# Side-chain swaps in a minibinder for a bacterial response regulatory domain

The target was a bacterial response regulatory domain-containing protein.

Target sequence: MSHVLVIDDDADVRWVISRAVQSDGHTVTEAADGQEGLRRFAEVPADLVITDILMPEREGIETIIELRRQRPDLPILAISGGSATTGREGLLESADLLGATRVLPKPFALEQLRAVVHGLLGGERA

Starting binder sequence: SMQAEVEANAAELFRRFGIKVKAKLTKSGKNFIVELEDKKGRKETYVTETSGIVAFLKELIKEYANQ

The predicted pose of the binder on its target:
């Protein structure tokens, strides 16, 4: 069991992600934006942060930078939109530059998300 | 229209597999949430962007057609 912070400005997406994570026995703190996410992380530190990087403007990117400054080894799963846009957005490559541990592009299955979360939380076997 | 196209692709998925795949699509701002249930009762939920929903549904139809 681990504690996961889910940051997404889309309430329905945030809810389905939170439910998927909880179904694997983890506890969840939710936040609707990066500022709320940082505040809640300070109140109840998480073992993993899942954040949408396409929140208004560059808020997702700034949130990752601040989390990494506070906790250099914190696993961060960044959710990105649009894998093939003109202008070569290269979001998977940007995850490395952003300091995210993994990037999960949309579209994704919740089963994919659960598998990535499992791997990021250490893969420890009892 | 986007919605009409989404509904047509969902209906095609239904016709292609009869009642073997149930699909529920929920539009949520810039996202669509797609819930599928196969004939064995297995459920899968996808998160996709509204801008890519039609392409995503076409890929799902193709994938199920290969099973």
């Amino acid at each position: 069991m681990s504690h996961v912070l889910v940051i997404d400005d889309d309430a329905d997406v945030r809810w389905v992600i939170s439910r998927a994570v909880q179904s694997d026995g983890h506890t969840v703190t939710e936040a609707a934006d990066g500022q709320e996410g940082l505040r809640r992380f300070a109140e109840v530190p998480a073992d993993l942060v899942i954040t949408d990087i396409l929140m208004p403007e560059r808020e997702g990117i700034e949130t990752i930078i601040e989390l990494r400054r506070q906790r250099p080894d914190l696993p961060i799963l960044a959710i990105s939109g649009g894998s093939a846009t003109t202008g070569r957005e290269g979001l998977l490559e940007s995850a490395d530059l952003l300091g995210a541990t993994r990037v999960l592009p949309k579209p994704f299955a919740l089963e994919q998300l659960r598998a990535v979360v499992h791997g990021l939380l250490g893969g420890e076997r009892a | 229209s986007m919605q009409a196209e989404v509904e047509a692709n969902a209906a095609e998925l239904f016709r292609r597999f009869g009642i073997k795949v149930k699909a529920k699509l929920t539009k949520s701002g810039k996202n669509f949430i797609v819930e599928l249930e196969d004939k064995k009762g297995r459920k899968e939920t996808y998160v996709t962007e509204t801008s890519g929903i039609v392409a995503f549904l076409k890929e799902l139809i193709k994938e199920y057609a290969n099973q």

All structures and outcomes here were computed, so they describe predicted binding rather than measurements.

## The binder's third strand and nearby loops

The first mutant combined N31L, Y46H and V47H, and it ranked far lower than the parent sequence, the best design up to that point. Binder N31 had hydrogen-bonded to target D10 and K106, Y46 had rested on target A109, and V47 on target V13 and F108. The mutant could not be placed reliably on the target. Losing a polar anchor while crowding a nonpolar site may have been responsible, and the swaps were dropped.

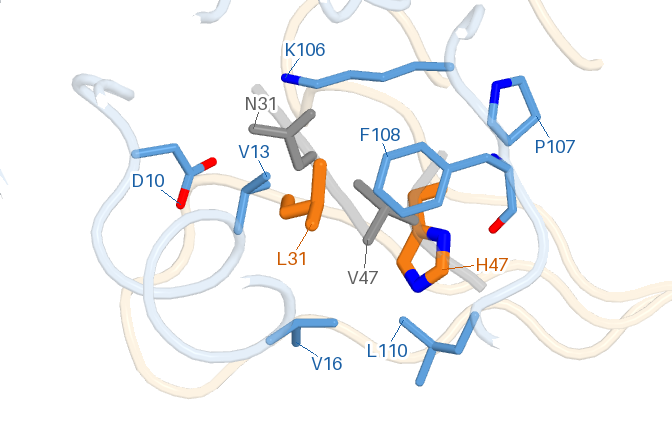
Binder swaps V47H and N31L near target D10, V13, K106 and F108, with old side chains gray, new ones orange and target residues blue. Only one of the repeated predictions is pictured each time, with dashes for its possible hydrogen bonds; some don't hold up in repeat predictions, and the text doesn't count them.

With Y46F, T48V and S51K, the next mutant came out far ahead in the prediction. On the binder's third strand, F46 added target F108 to its contact with A109, and V48 lay against target P107 as threonine had. Loop residue K51 grazed target S83, while binder E44 lost its contacts with target A109, L110 and E111. These modest changes did not clearly explain the gain. All three swaps entered the parent sequence.

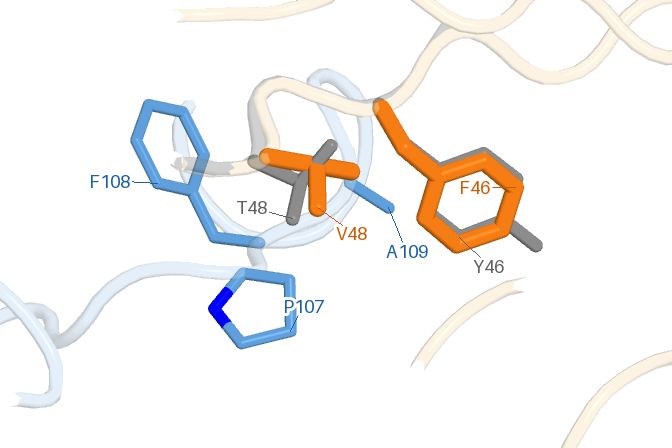
Y46F and T48V beside target P107, F108 and A109.

The predicted effect of S28V with F56W was strongly negative. Binder S28 had hydrogen-bonded to target D10 and D12, whereas valine, with no hydroxyl to offer, made no lasting contact. W56, on the second helix, still met target P107, but binder F46 lost target F108. The missing hydrogen bonds were a plausible cause, as was tryptophan's bulk. Neither swap was kept.

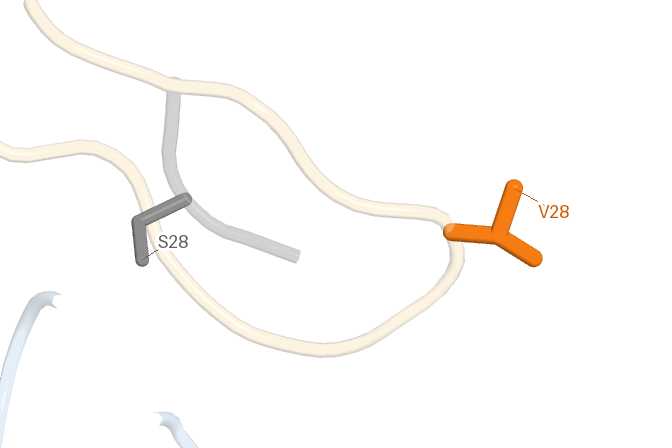
S28V, with the old binder overlaid on the new pose and no target residue near enough to draw.

A mutant carrying T45I, E49D and K51D ranked about level with the parent sequence, which was retained. Binder I45 preserved both the packing and the backbone hydrogen bond with target L110. The shorter D49 still bonded to the backbone of target G82 but no longer rested on G81 and K106. D51 only brushed target S83, which suggested that its reversed charge mattered little.

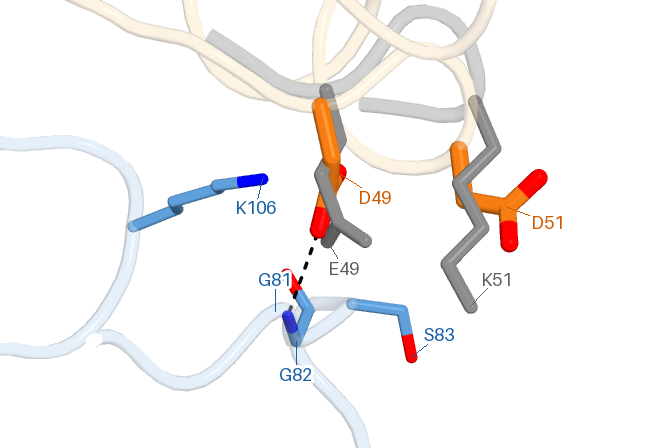
E49D and K51D near target G81, G82, S83 and K106.

Together, I33L, E49M and F56L came out far behind in the prediction and were discarded. Binder L33, on the second strand, still touched target D12 and V16, and L56 still touched target P107. M49 gave up the hydrogen bond to target G82 and gained contact with L54. With so much preserved, the contacts did not account for the size of the drop.

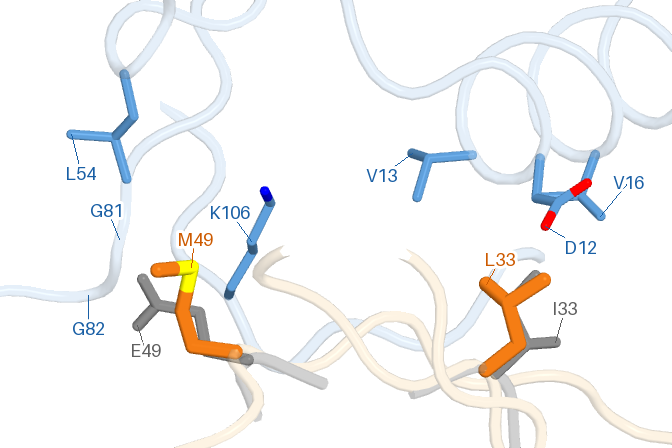
E49M and I33L with target D12, V16, L54, G81, G82 and K106.

The pair V47I and E49A ranked lower, leaving the parent sequence unchanged. Binder I47 kept valine's contacts with target V13, K106 and F108, but binder I33 lost target V16. A49 retained only target K106, losing G81 and the bond to G82. Isoleucine's extra carbon may have nudged the neighbouring strand, although the losses at position 49 could also have contributed.

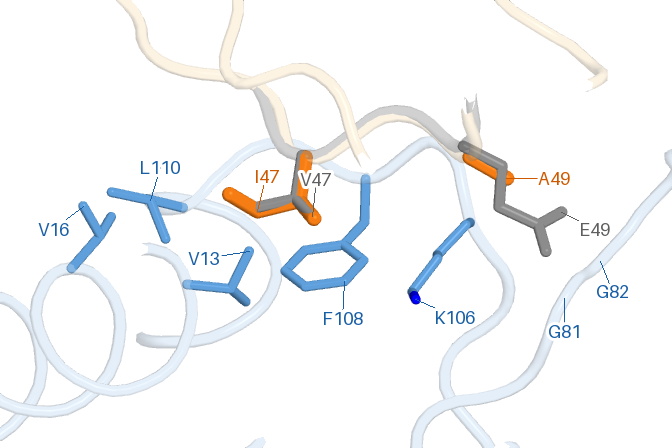
V47I and E49A among target V13, V16, G81, G82, K106 and F108.

For N9A with T45I, the predicted effect was positive. Binder position 9, on the first helix, had no persistent target contact before or after, and I45 met target L110 as threonine had. The differences lay in a binder loop: T26 gained a hydrogen bond to target D10 and packing on D10 and D12, while S28 lost target D12 and K30 lost its salt bridge to target D52. The benefit may therefore have been indirect. Both swaps joined the parent sequence.

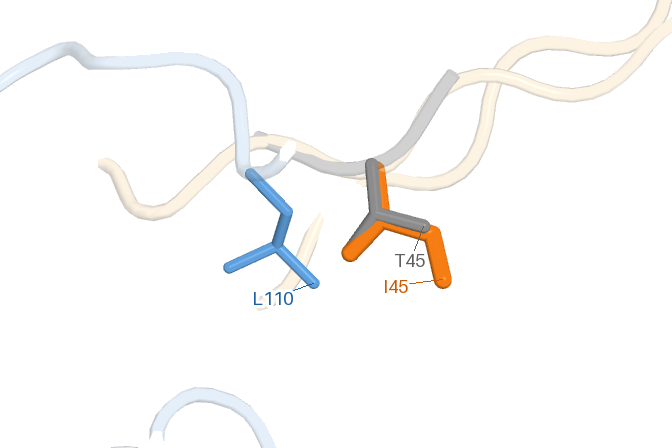
T45I beside target L110.

## Along the target's K106 to L110 segment

Combining I45E, F46L and E49M made little predicted difference, so the parent sequence stood. Binder E45 kept its hold on target L110 and added a salt bridge to R19, while L46 covered target F108 and A109 as phenylalanine had. M49 again lacked the bond to target G82, which suggested that this loss alone had not caused the earlier drop with methionine.

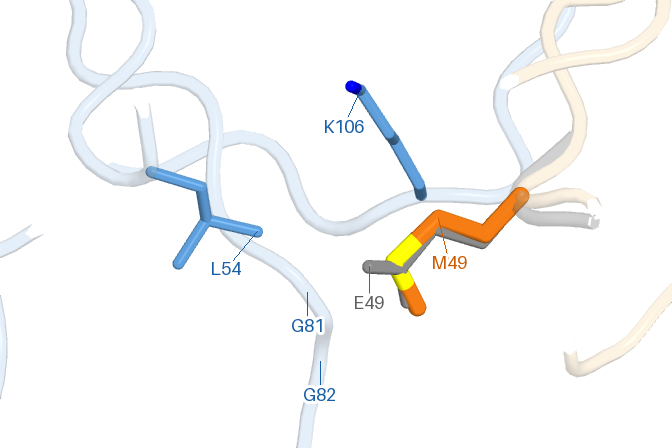
E49M near target L54, G81, G82 and K106.

The swaps I33V, F46K and E49L also ranked alongside the parent sequence and were not adopted. Binder I33 had rested on target V13 and V16, whereas the smaller valine only skimmed V16. K46 still lay on target F108 and A109, presumably through its hydrocarbon stem. L49 exchanged the bond to target G82 for contact with L54. Binder K51 gained packing and a hydrogen bond at target A84, perhaps offsetting the losses.

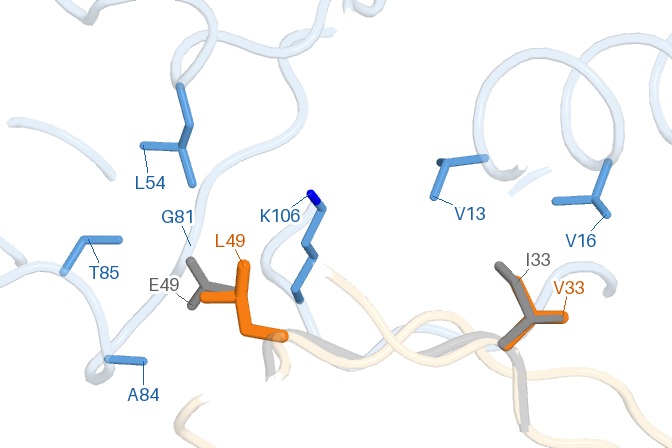
E49L and I33V with target V13, V16, L54, G81, A84 and K106.

Q3M with F46Y had a roughly neutral predicted effect, and neither was carried forward. Binder position 3 stayed clear of the target, and Y46 touched target F108 and A109 just as phenylalanine had. Since this restored the starting residue at no evident cost, removing its hydroxyl was unlikely to explain the second mutant's gain by itself.

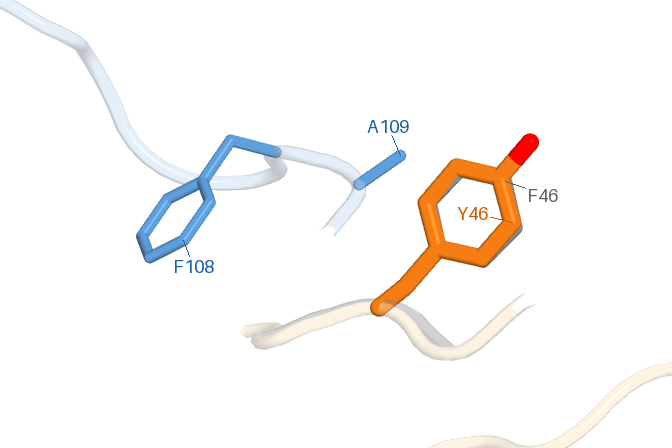
F46Y against target F108 and A109.

The mutant with V48I and E49D came out about even in the prediction and was set aside. Binder I48 remained on target P107. D49 lost target G81, kept the bond to G82 and formed a salt bridge with K106. Elsewhere, binder I33 moved from target V13 to D12, and V47 lost target K106. The new charge pair brought no net benefit in this combination.

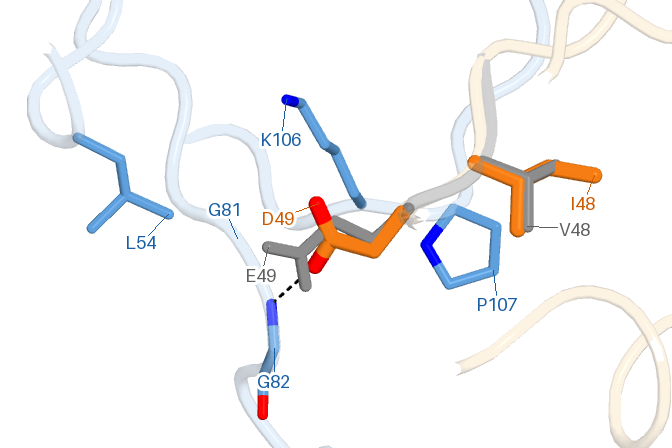
E49D and V48I near target G81, G82, K106 and P107.

F14K, V48T and F56L together left the ranking essentially unchanged, and the parent sequence stayed. Binder position 14 made no stable target contact, while T48 and L56 both continued to touch target P107. Binder I33 and V47 shifted as in the previous mutant. The proline apparently required neither valine nor an aromatic ring. With F56L and E49M each now tolerated, suspicion for the earlier drop fell on I33L, although the parent sequence had changed since then.

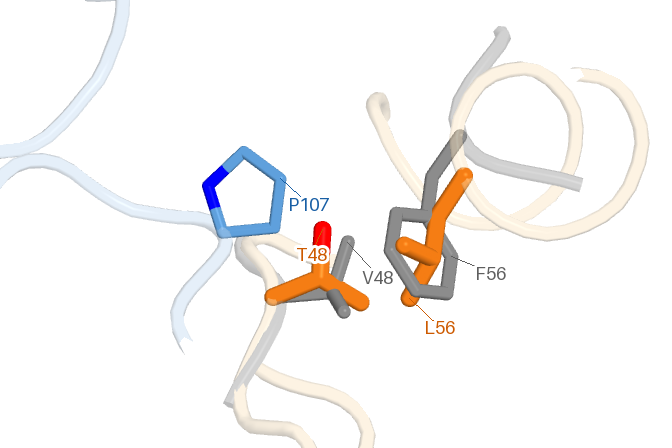
V48T and F56L around target P107.

The predicted effect of K27M with F46W was negligible, so neither was kept. Binder residue 27 bonded to target D12 through its backbone, which methionine could do as well as lysine. The larger W46 added target P107 to F108 and A109, showing that more contact did not necessarily raise the rank.

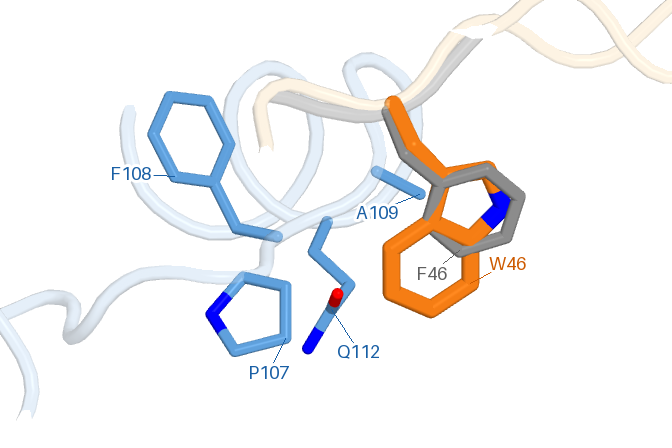
F46W beside target P107, F108 and A109.

## Between the target's acidic loop, V13 and P107

A mutant with K30H and V48R ranked far lower and was rejected. Binder K30 had formed a salt bridge with target D9; histidine, shorter and mostly uncharged, merely grazed D10. R48 still touched target P107 but placed a positive charge in the region of target K106. The broken salt bridge was a likely cause, though arginine's share could not be separated.

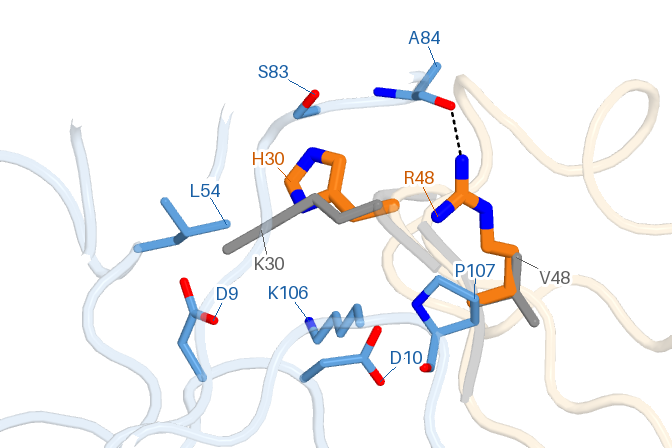
V48R and K30H with target D9, D10, K106 and P107.

F46H and E49A came out level in the prediction, and the parent sequence was retained. Binder H46 kept target F108 and A109, while A49 was left with only a faint contact to target K106. Both residues had appeared in lower-ranking mutants. Their tolerance here pointed toward the accompanying swaps: N31L or V47H in one case, and V47I in the other.

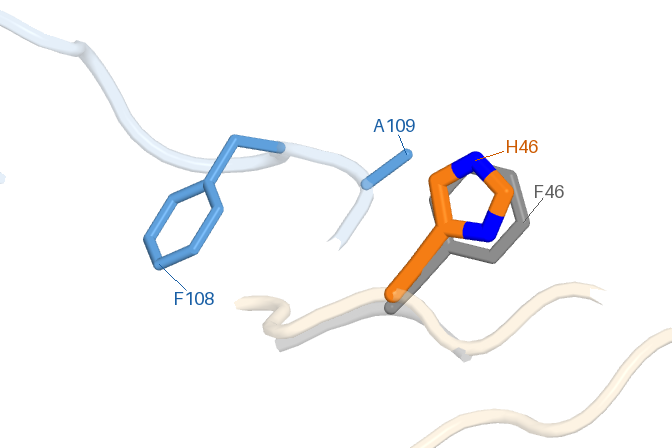
F46H against target F108 and A109.

For V47W with V48L, the predicted effect was strongly negative, and both were dropped. Binder W47 reached target I17 and L110 as well as V13, K106 and F108, and L48 stayed on target P107. However, the backbone hydrogen bonding between residue 47 and target F108 disappeared. Binder I33 lost target V13 and V16 in exchange for D12, and S28 lost its packing on target D10. The large ring probably wedged the two proteins apart.

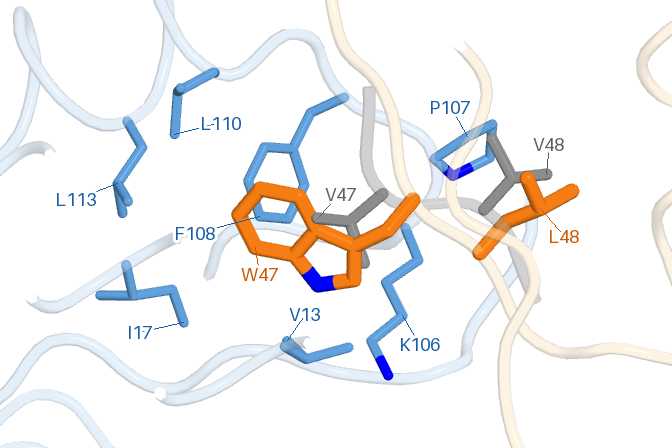
V47W and V48L among target V13, I17, K106, P107, F108 and L110.

The combination I45T, V48L and E49Q ranked about the same as the parent sequence and did not replace it. Binder T45 held target L110, and L48 held P107. Q49 touched target L54 and G81 but lost K106 and the G82 bond, while binder S28, I33 and V47 each shed some packing. Because V48L was tolerated here, V47W became the likelier cause of the preceding drop.

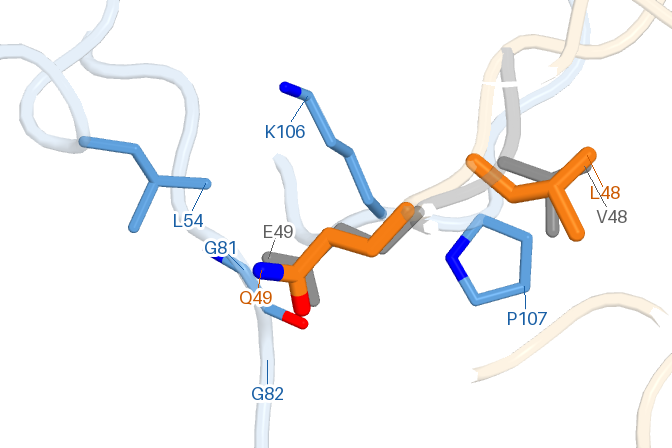
E49Q and V48L near target L54, G81, G82, K106 and P107.

N31S with V47D came out behind in the prediction and was discarded. The shorter binder S31 kept a hydrogen bond to target K106 but lost D10 and V13, and binder I33 also lost target V13. D47 preserved valine's contacts and gained a salt bridge to target K106. That gain may not have repaid the lost bond at position 31 or the cost of placing a carboxylate against target V13 and F108.

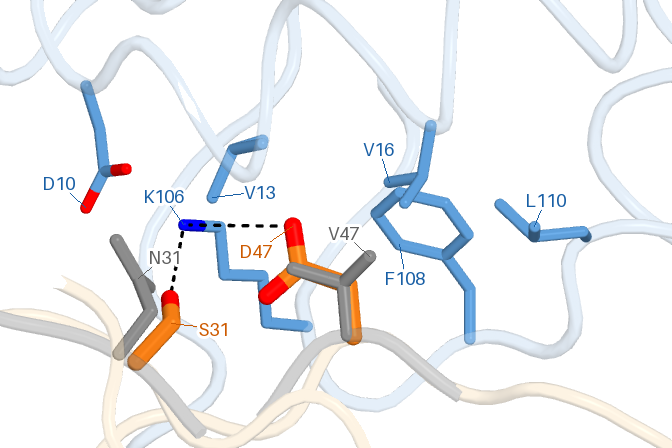
V47D and N31S with target D10, V13, K106 and F108.

The swaps T26V, V47M and E49D ranked lower and were not kept. Binder V26 touched target D10, D12 and V13 but could not make threonine's hydrogen bond to D10. M47 extended to target I17, and D49 formed a salt bridge with target K106. The backbones of binder K27 and S28 gained bonds to target D10, yet N31 lost its own, and both N31 and I33 lost target V13. Since E49D had been tolerated before, the missing hydroxyl or the longer methionine was the more probable cause.

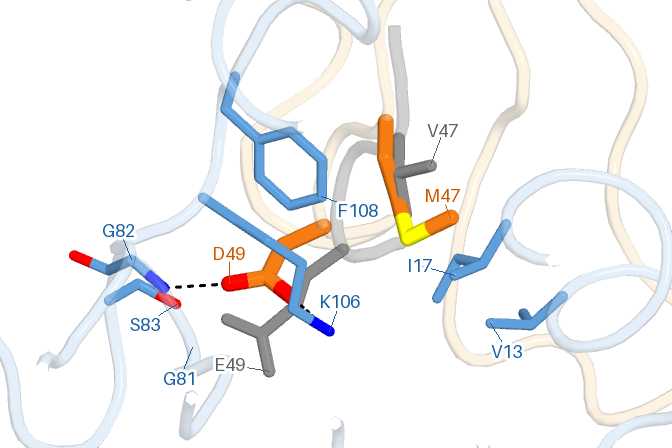
V47M and E49D near target V13, I17, G81, G82, K106 and F108.

## The resulting interface

The best design carried N9A, T45I, Y46F, T48V and S51K. It ranked far higher than the starting binder, and its interface was predicted with confidence.

Final binder sequence: SMQAEVEAAAAELFRRFGIKVKAKLTKSGKNFIVELEDKKGRKEIFVVETKGIVAFLKELIKEYANQ

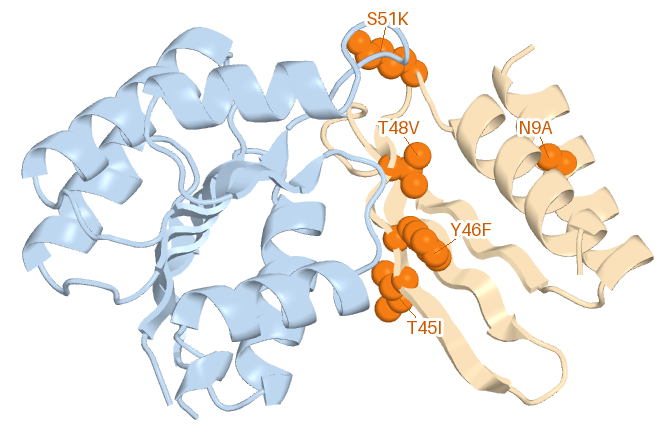
The whole final complex, with the target pale blue, the binder pale orange and side chains that differ from the start shown as orange spheres.

Because swaps were always made in groups, preferences at single positions remained inferences. The predictions favored a binder strand paired through the backbones of residues 45 and 47 with target L110 and F108. Position 47, against target V13, K106 and F108, appeared to need a compact nonpolar side chain: every mutant that replaced its valine, whether with something larger or charged, ranked lower. Beside it, isoleucine or valine at binder position 33 suited target V16, while leucine was suspect.

Opposite the target's acidic D9, D10 and D12, the predictions favored polar binder residues: hydroxyls at T26 and S28, a positive charge at K30, and an amide at N31 linking target D10 and K106. Every mutant that replaced one of these came out behind.

Binder positions 45, 46 and 49 accepted varied chemistry. Around target P107, the predictions allowed small or aliphatic residues at binder position 48 and phenylalanine or leucine at 56, whereas R48 and W56 appeared only in mutants that ranked far lower. Overall, they favored preserving the strand pairing and the polar loop contacts, and avoiding added bulk or new salt bridges that came at their expense.